Designing a minibinder against a Pseudomonadota thioesterase

A tryptophan sat at one end of this site on a thioesterase from a Pseudomonadota bacterium, alongside a largely hydrophobic helical surface that included a tyrosine and several arginines. The starting binder was 75 residues long and met it with two helices.

Target sequence: MAARRLFLLMNLYGRLLYTIFISWWQGRGEIAEAQVLHFRAWPHDLDINLHVNNGRYLTLMDLGRVQLMARLGMGRKILAERWMPVIGSVHMRYRRSLPPFRAFRLETRILAWDEKWFFIEQKFMAGEELMAVGLVKGLFRGGQGSVPVAELLSLSGEPEAVSGPIPEVFLSVRSPRP

Starting binder: QDDDDDEEEAEERLQYELQRAVFDFVFNLDDLRDRAKKRGGKNAKDVKKFFKEIVELFIKLFLRLVKDFLDFLSQ

Computed backbone of the complex, before any changes:
């Protein structure tokens, strides 16, 4: 029914607005900095097994990447140009389930990039416990194709930043890095 | 057109309005920061005006969201 969908939309947009405001309040961040969002596992986040739904992890990870782009000064240009985020791949490891009402945080950081792709680590932490971790390969697409990483880095105030090593999971056996 | 199509269309309209509200909120936050930079001061009057503008922006956003949800429910 529309009422249940409405509630879920309100919660999604509530978390999005929270993410935008916190990013705005924090000001300009650094590329090497891990961005942190705080959440709680509410009943509507749960699947029928009373644990946070795996799809919900992916939705929350979207918010962490929004925070990252906003804090690096890229968000306004992305919105103005209507650049579309594209996920090339996501590699998830689910270590422990988040039970109802558990407070947790999402840590998002850029590990590496090449000319086209960003490689991002996103960790779900509850206290000292690692609940889940994702490695994300992503880019933005505009009207003229993929947006070069150099253009996005130029928006960040750290255009001279040096990439870390690309995580091994993203290195193709048949297409070695040139 | 059947009732399921009408509900789906109303949900799409609500999502569109919510997306617009988010875009406006982002640009309004940036505008607020620019006005605060133009003032340049950290005196009590400038700080009070800055927080007043934040409160007004959140009230405006809240009222817009309430209107959008009430419009959806009335359909």

All structures and binding outcomes here were computed, and none was measured. Each trial made its swaps together on the best design so far, so no swap was tested alone.

1. Engineered into the starting binder, Val26→Leu, Phe51→His and Phe69→Val were predicted to loosen binding. Val26 had rested on the target's Ile20 and Leu79, Phe69 on its Leu6 and Met10, and Phe51 had grazed its Trp25. The variant could not be placed reliably, though shrinking Phe69 plausibly cost hydrophobic coverage.

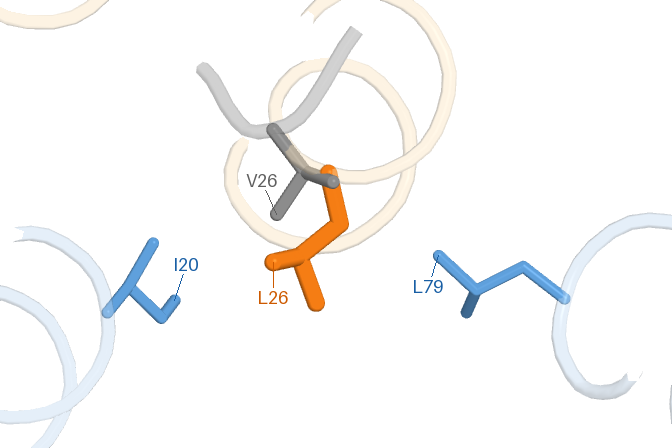
Val26→Leu near Ile20 and Leu79, with the old side chain gray, the new one orange and target residues blue. The close-ups each come from a single predicted structure, whose polar contacts are dashed; the description keeps to bonds found in a majority of the models.

2. For the Gln15→Glu, Phe50→Tyr and Phe51→His variant, the modelled interface bound worse. Gln15 had lain against the target's Leu9 and Phe50 against its Trp24. Added polarity may have suited those greasy neighbours poorly, but no dependable pose emerged to check.

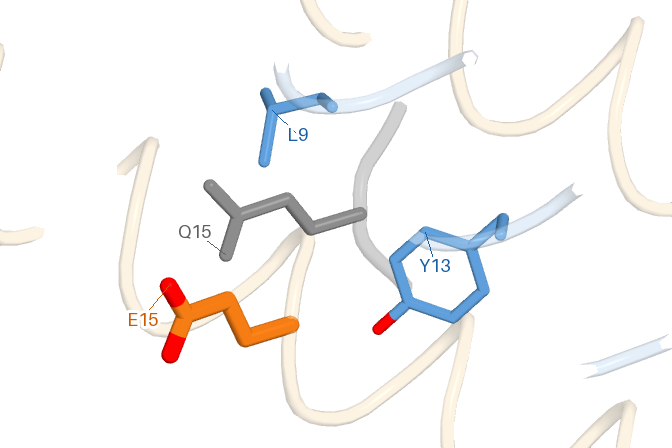
Gln15→Glu near the target's Leu9 and Tyr13.

3. Val26→Leu, Asp30→Phe and Arg33→Glu on the binder: predicted binding far up on the start. The pose shifted. Asp30 had formed a salt bridge with the target's Arg76, whereas Phe30 packed against Gly75, Arg76 and Leu79. Arg33 had leaned on the target's Trp24 and hydrogen-bonded to its backbone; Glu33 hydrogen-bonded to that tryptophan and paired with Arg76, as the binder's Asp34 now did too. Leu26 kept the target's Leu79 but left Ile20, which the binder's Phe58 picked up. The likely gain was an aromatic ring covering the hydrophobic patch while nearby acids satisfied the arginine's charge. All three swaps were carried forward.

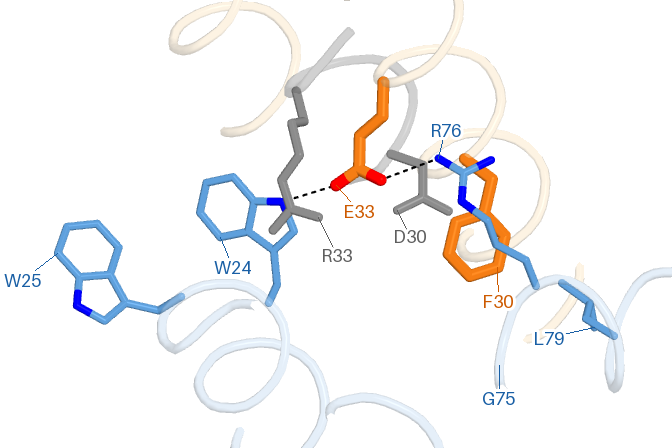
Asp30→Phe and Arg33→Glu near the target's Trp24, Gly75, Arg76 and Leu79.

4. Gln19→Thr, Phe30→Glu and Phe69→Ile were expected to weaken the complex greatly. In a shifted pose, Thr19 hydrogen-bonded to the target's Tyr13, which Gln19 had only brushed. Glu30 traded the ring's packing for a salt bridge to the target's Arg76, while Glu33 lost its own. Ile69 hardly reached the target's Leu6 and Met10, where Phe69 had covered both plus Leu9. The new polar contacts apparently could not repay the lost packing.

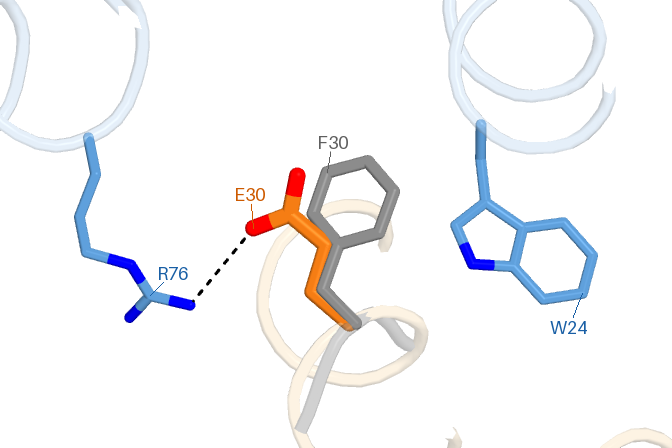
Phe30→Glu near the target's Trp24 and Arg76, with the old binder laid onto the new pose.

5. So here was the deal with Val22→Ile, Phe30→Leu and Phe69→Val: predicted binding was much worse. Val22 had sat against the target's Tyr13 and Leu16, and the variant's placement was uncertain. Every new side chain was still hydrophobic, which suggested that size and shape mattered too.

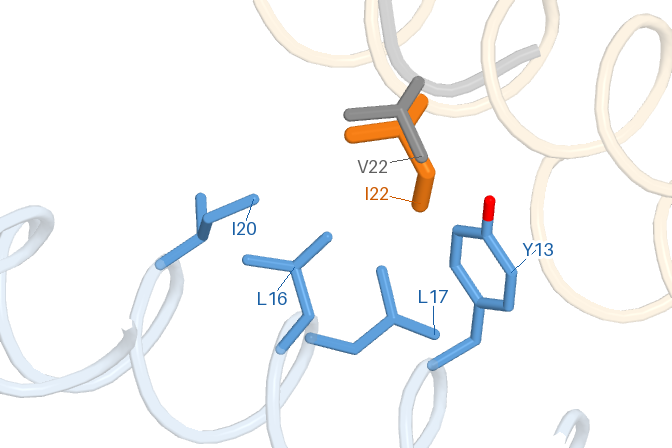
Val22→Ile near the target's Tyr13, Leu16, Leu17 and Ile20.

6. Built into the best design so far, Glu11→Asp, Phe30→Glu and Phe62→Met sharply loosened modelled binding. No trustworthy pose resulted. The shorter Asp11 may have struggled to keep Glu11's salt bridge with the target's Arg5, and the rings lying on the target's Leu79 (Phe30) and Leu17 (Phe62) were both gone.

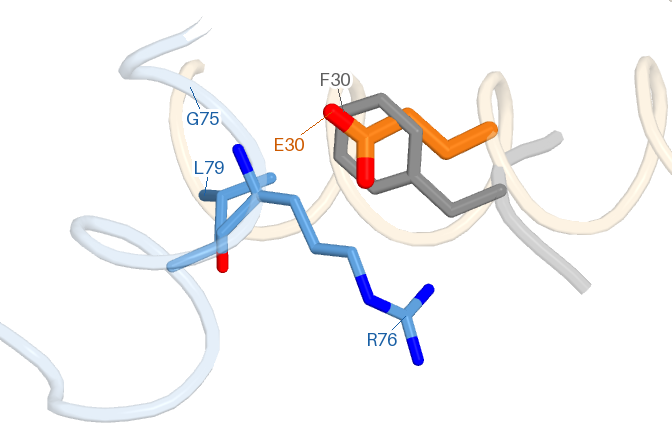
Phe30→Glu near the target's Gly75, Arg76 and Leu79.

7. With Phe51→His, Ile54→Val and Val55→Ile, the interface was predicted to bind better. His51 and Val54 packed against the target's Trp24, as their predecessors had. Val55 had made no lasting contact, but the longer Ile55 reached the target's Phe21, the most visible candidate for the gain. His51 had also appeared in trials 1 and 2, so those losses did not rule it out. This became the best design so far.

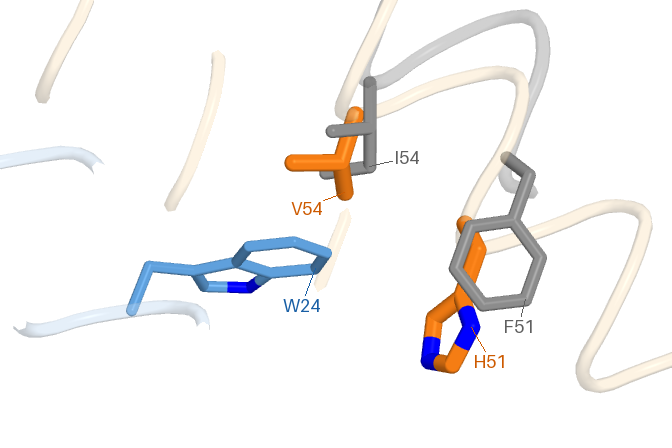
Phe51→His and Ile54→Val beside the target's Trp24.

8. Gln19→Thr, Val22→Ile and Arg64→Glu: computed binding down against the best design so far. Thr19 again hydrogen-bonded to the target's Tyr13, Ile22 touched Tyr13 and Leu16 just as Val22 had, and binder position 64 stayed clear of the target. The contacts did not explain the drop.

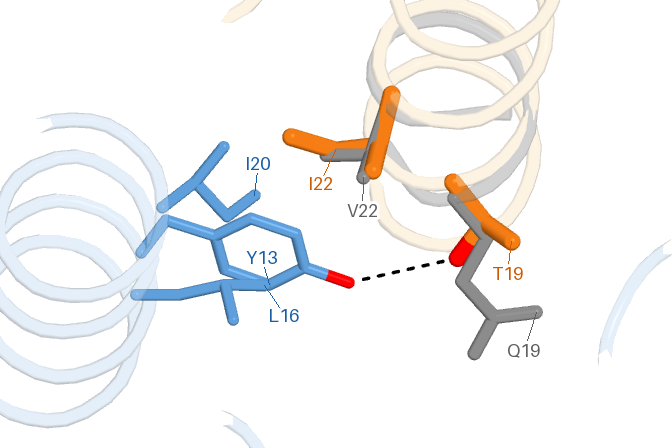
Val22→Ile and Gln19→Thr near the target's Tyr13, Leu16 and Ile20.

9. Gln15→Glu, Val22→Ile and Phe25→Leu were expected to leave the complex much weaker. Locally, contact increased: Glu15 settled on the target's Leu9, and Ile22 and Leu25 on its Ile20. Elsewhere, however, the binder's Phe58 left the target's Trp24, Phe62 left Leu17, and Glu7 lost its hydrogen bond to the backbone of the target's Met1. Gains on the first helix may have come at the second's expense.

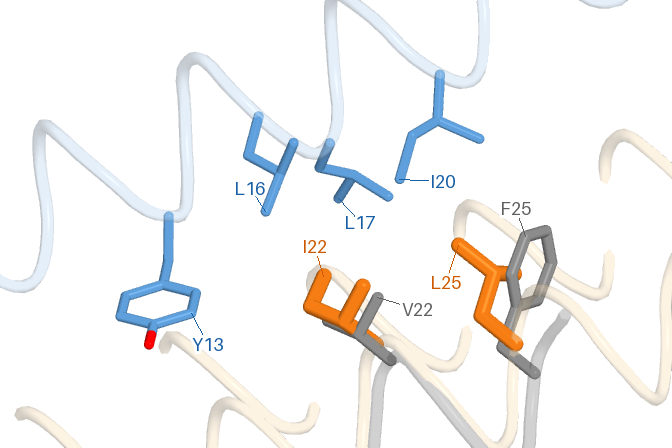
Val22→Ile and Phe25→Leu near the target's Tyr13, Leu16, Leu17 and Ile20.

10. As for Gln15→Glu, Tyr16→Lys and Phe25→Leu, the variant was predicted to bind far worse. Binder position 16 made no steady contact either way. Glu15 and Leu25 again turned glancing touches into packing on the target's Leu9 and Ile20, and the binder's Phe58 and Phe62 lost the same partners as in trial 9. That repetition cast suspicion on the two shared swaps without separating them.

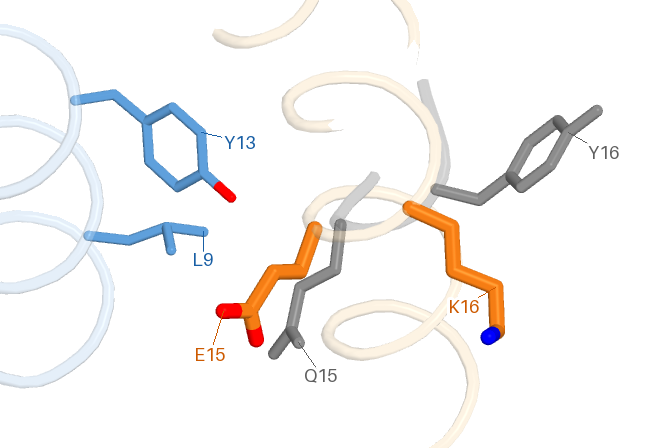
Gln15→Glu and Tyr16→Lys near the target's Leu9 and Tyr13.

11. Introduced into the best design so far, Gln15→Tyr, Leu18→Asn and Phe69→Ile loosened predicted binding a great deal. The complex had no convincing arrangement. Leu18 had packed against the target's Leu9 and Tyr13, so a small polar asparagine there, together with the missing Phe69 ring, probably stripped cover from around Leu9.

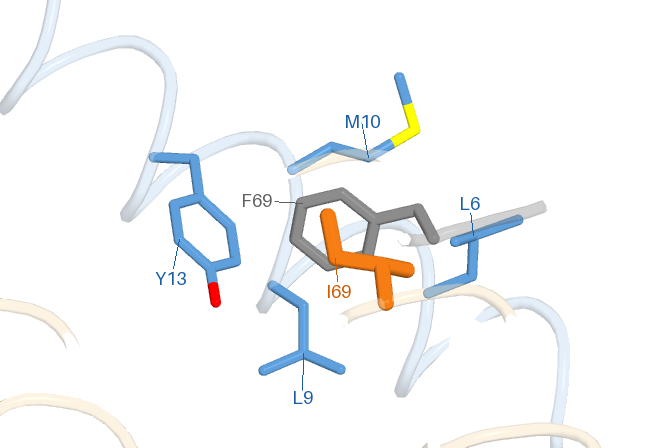
Phe69→Ile near the target's Leu6, Leu9, Met10 and Tyr13.

12. For Leu26→Ala, Glu33→Val and Asp34→Leu, the computed interface bound much worse. No reliable pose was found, but the swaps removed both acids paired with the target's Arg76 and cut back the side chain resting on its Leu79. Hydrophobic replacements could not have offered the arginine a countercharge.

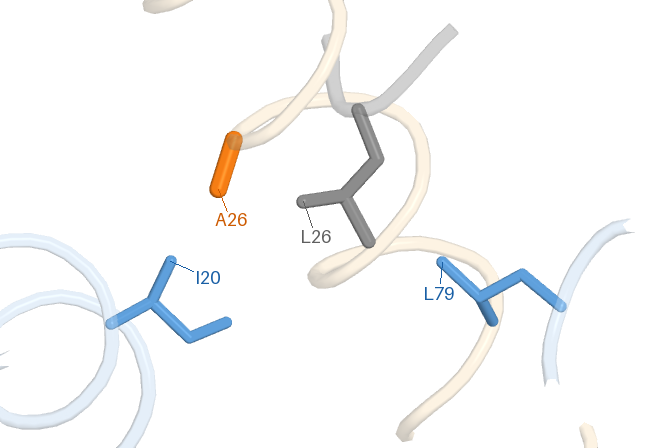
Leu26→Ala near the target's Ile20 and Leu79.

13. Phe30→Thr, Phe50→Ala and Phe69→Gly: modelled binding far down, with the binder's position unresolved. Phe50 had only skimmed the target's Trp24, so the likelier costs were the rings at 30 and 69, which had covered hydrophobic patches. Glycine also tends to destabilize helices.

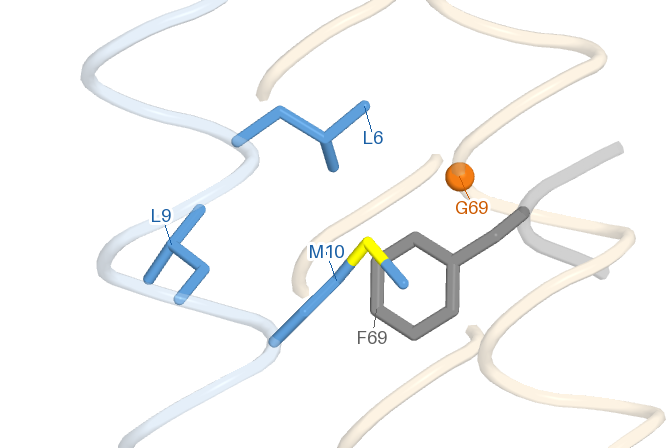
Phe69→Gly near the target's Leu6, Leu9 and Met10.

14. Glu7→Tyr, Leu26→Tyr and Asp34→Trp were expected to weaken the complex severely. They replaced a hydrogen bond partner of the target's Met1, a leucine on its Leu79 and an acid paired with its Arg76. Crowding and lost charge pairing were plausible causes, although the pose was too uncertain to say.

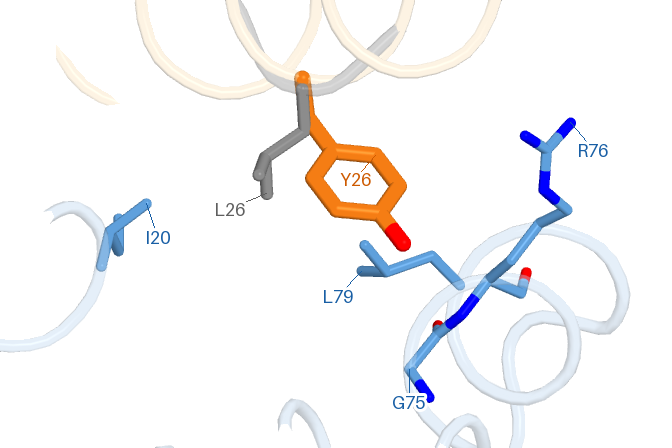
Leu26→Tyr near the target's Ile20, Gly75, Arg76 and Leu79, with the variant laid onto the earlier design's pose.

15. The story with Asp34→Glu, Phe58→Ile and Phe69→Trp was much poorer predicted binding. No firm placement emerged. Glu34 kept the charge facing the target's Arg76, but isoleucine probably could not match Phe58's span across the target's Leu17, Ile20, Phe21 and Trp24. Tryptophan may also have been too bulky at binder position 69.

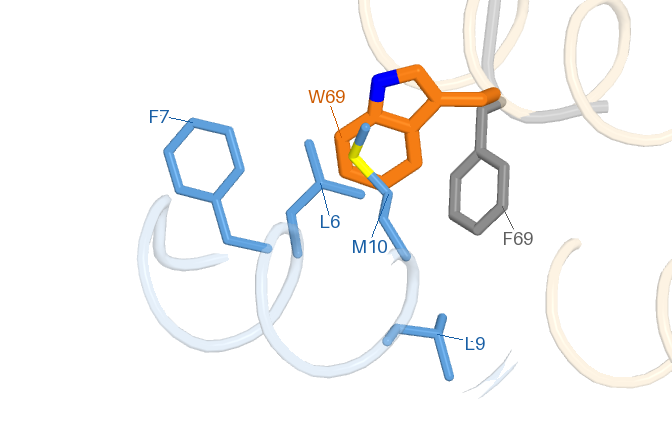
Phe69→Trp near the target's Leu6, Phe7, Leu9 and Met10, with the variant laid onto the earlier design's pose.

16. Added to the best design so far, Glu11→Lys, Glu33→Thr and Val54→Thr were predicted to loosen binding substantially. The swaps put a positive charge where Glu11 had paired with the target's Arg5, removed an acid from its Arg76, and brought a hydroxyl toward its Trp24. Charge mismatch was a reasonable guess, with no credible pose to confirm it.

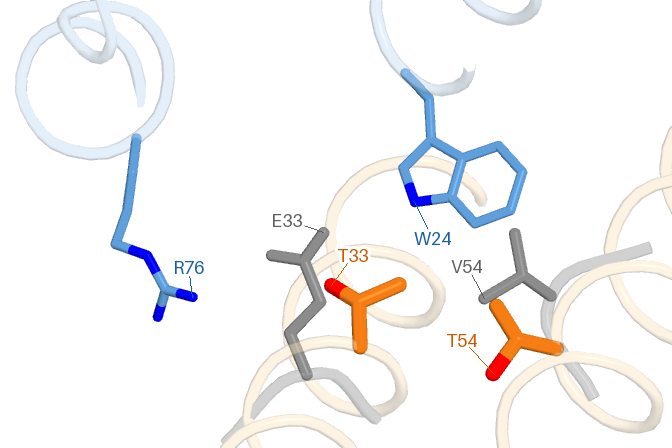
Glu33→Thr and Val54→Thr near the target's Trp24 and Arg76, with the variant laid onto the earlier design's pose.

17. For Glu7→Asp, Phe30→Tyr and Phe69→Pro, the modelled interface bound far worse. Tyr30 kept the ring's packing and added a hydrogen bond to the backbone of the target's Arg76. But Asp7 lost the hydrogen bond to the target's Met1, and Pro69 no longer reached its Leu9. Proline may also have distorted the second helix, so the tyrosine could not be judged separately.

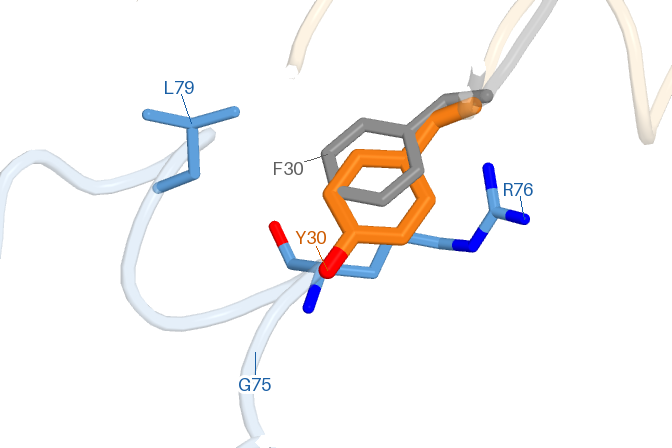
Phe30→Tyr near the target's Gly75, Arg76 and Leu79.

18. Asp34→Glu, Val54→Ile and Phe69→Ile: predicted binding far down. Glu34 still paired with the target's Arg76 and Ile54 still touched its Trp24, but Ile69 held only Met10. The binder's Leu14 and Leu18 also left the target's Leu9, and Glu7 lost its bond to Met1. That end of the interface seemed to loosen without the ring.

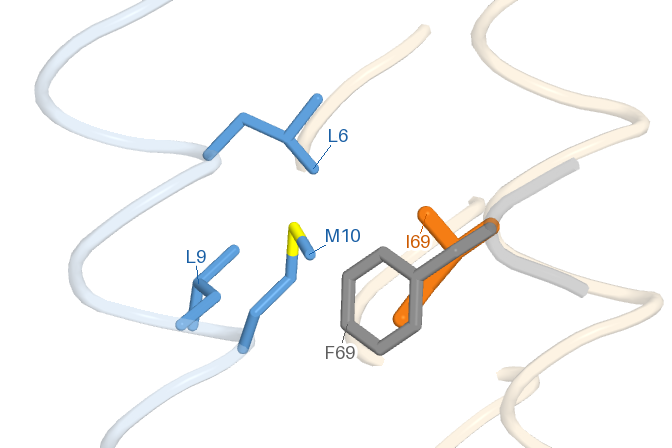
Phe69→Ile near the target's Leu6, Leu9 and Met10.

The best design overall came from trial 7 and carried Val26→Leu, Asp30→Phe, Arg33→Glu, Phe51→His, Ile54→Val and Val55→Ile. It was predicted to bind far better than the start, with a confidently modelled interface.

Final binder: QDDDDDEEEAEERLQYELQRAVFDFLFNLFDLEDRAKKRGGKNAKDVKKFHKEVIELFIKLFLRLVKDFLDFLSQ

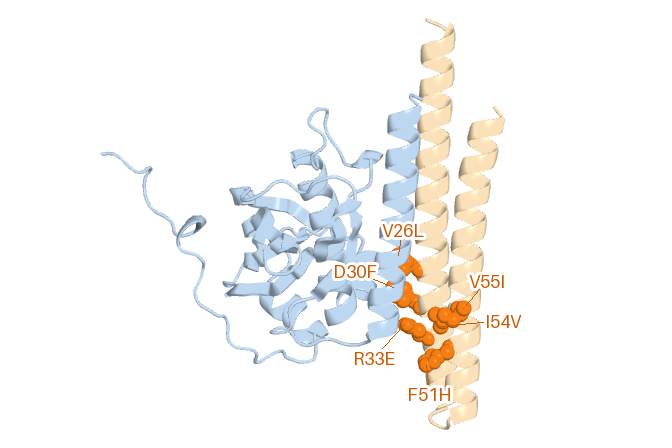
The final complex, with the target pale blue, the binder pale orange and side chains that differ from the start as orange spheres.

The predictions favored broad hydrophobic packing built around the binder's phenylalanines: Phe69 over the target's Leu6, Leu9 and Met10, Phe58 across Leu17, Ile20, Phe21 and Trp24, and Phe30 on Arg76 and Leu79. Aliphatic binder residues filled in, with Leu18 and Val22 at the target's Tyr13, Leu26 at Leu79, Ile55 at Phe21, and Val54 joining His51 at Trp24. The target's arginines were best met by acids, Glu11 for Arg5 and Glu33 and Asp34 for Arg76.

With the caveat that swaps always came in groups, the predictions argued against replacing those phenylalanines, especially Phe69, where every substitution was part of a losing variant. They also disfavored removing the acids, putting small or polar side chains on the hydrophobic patches, and gaining a local contact while giving up packing elsewhere.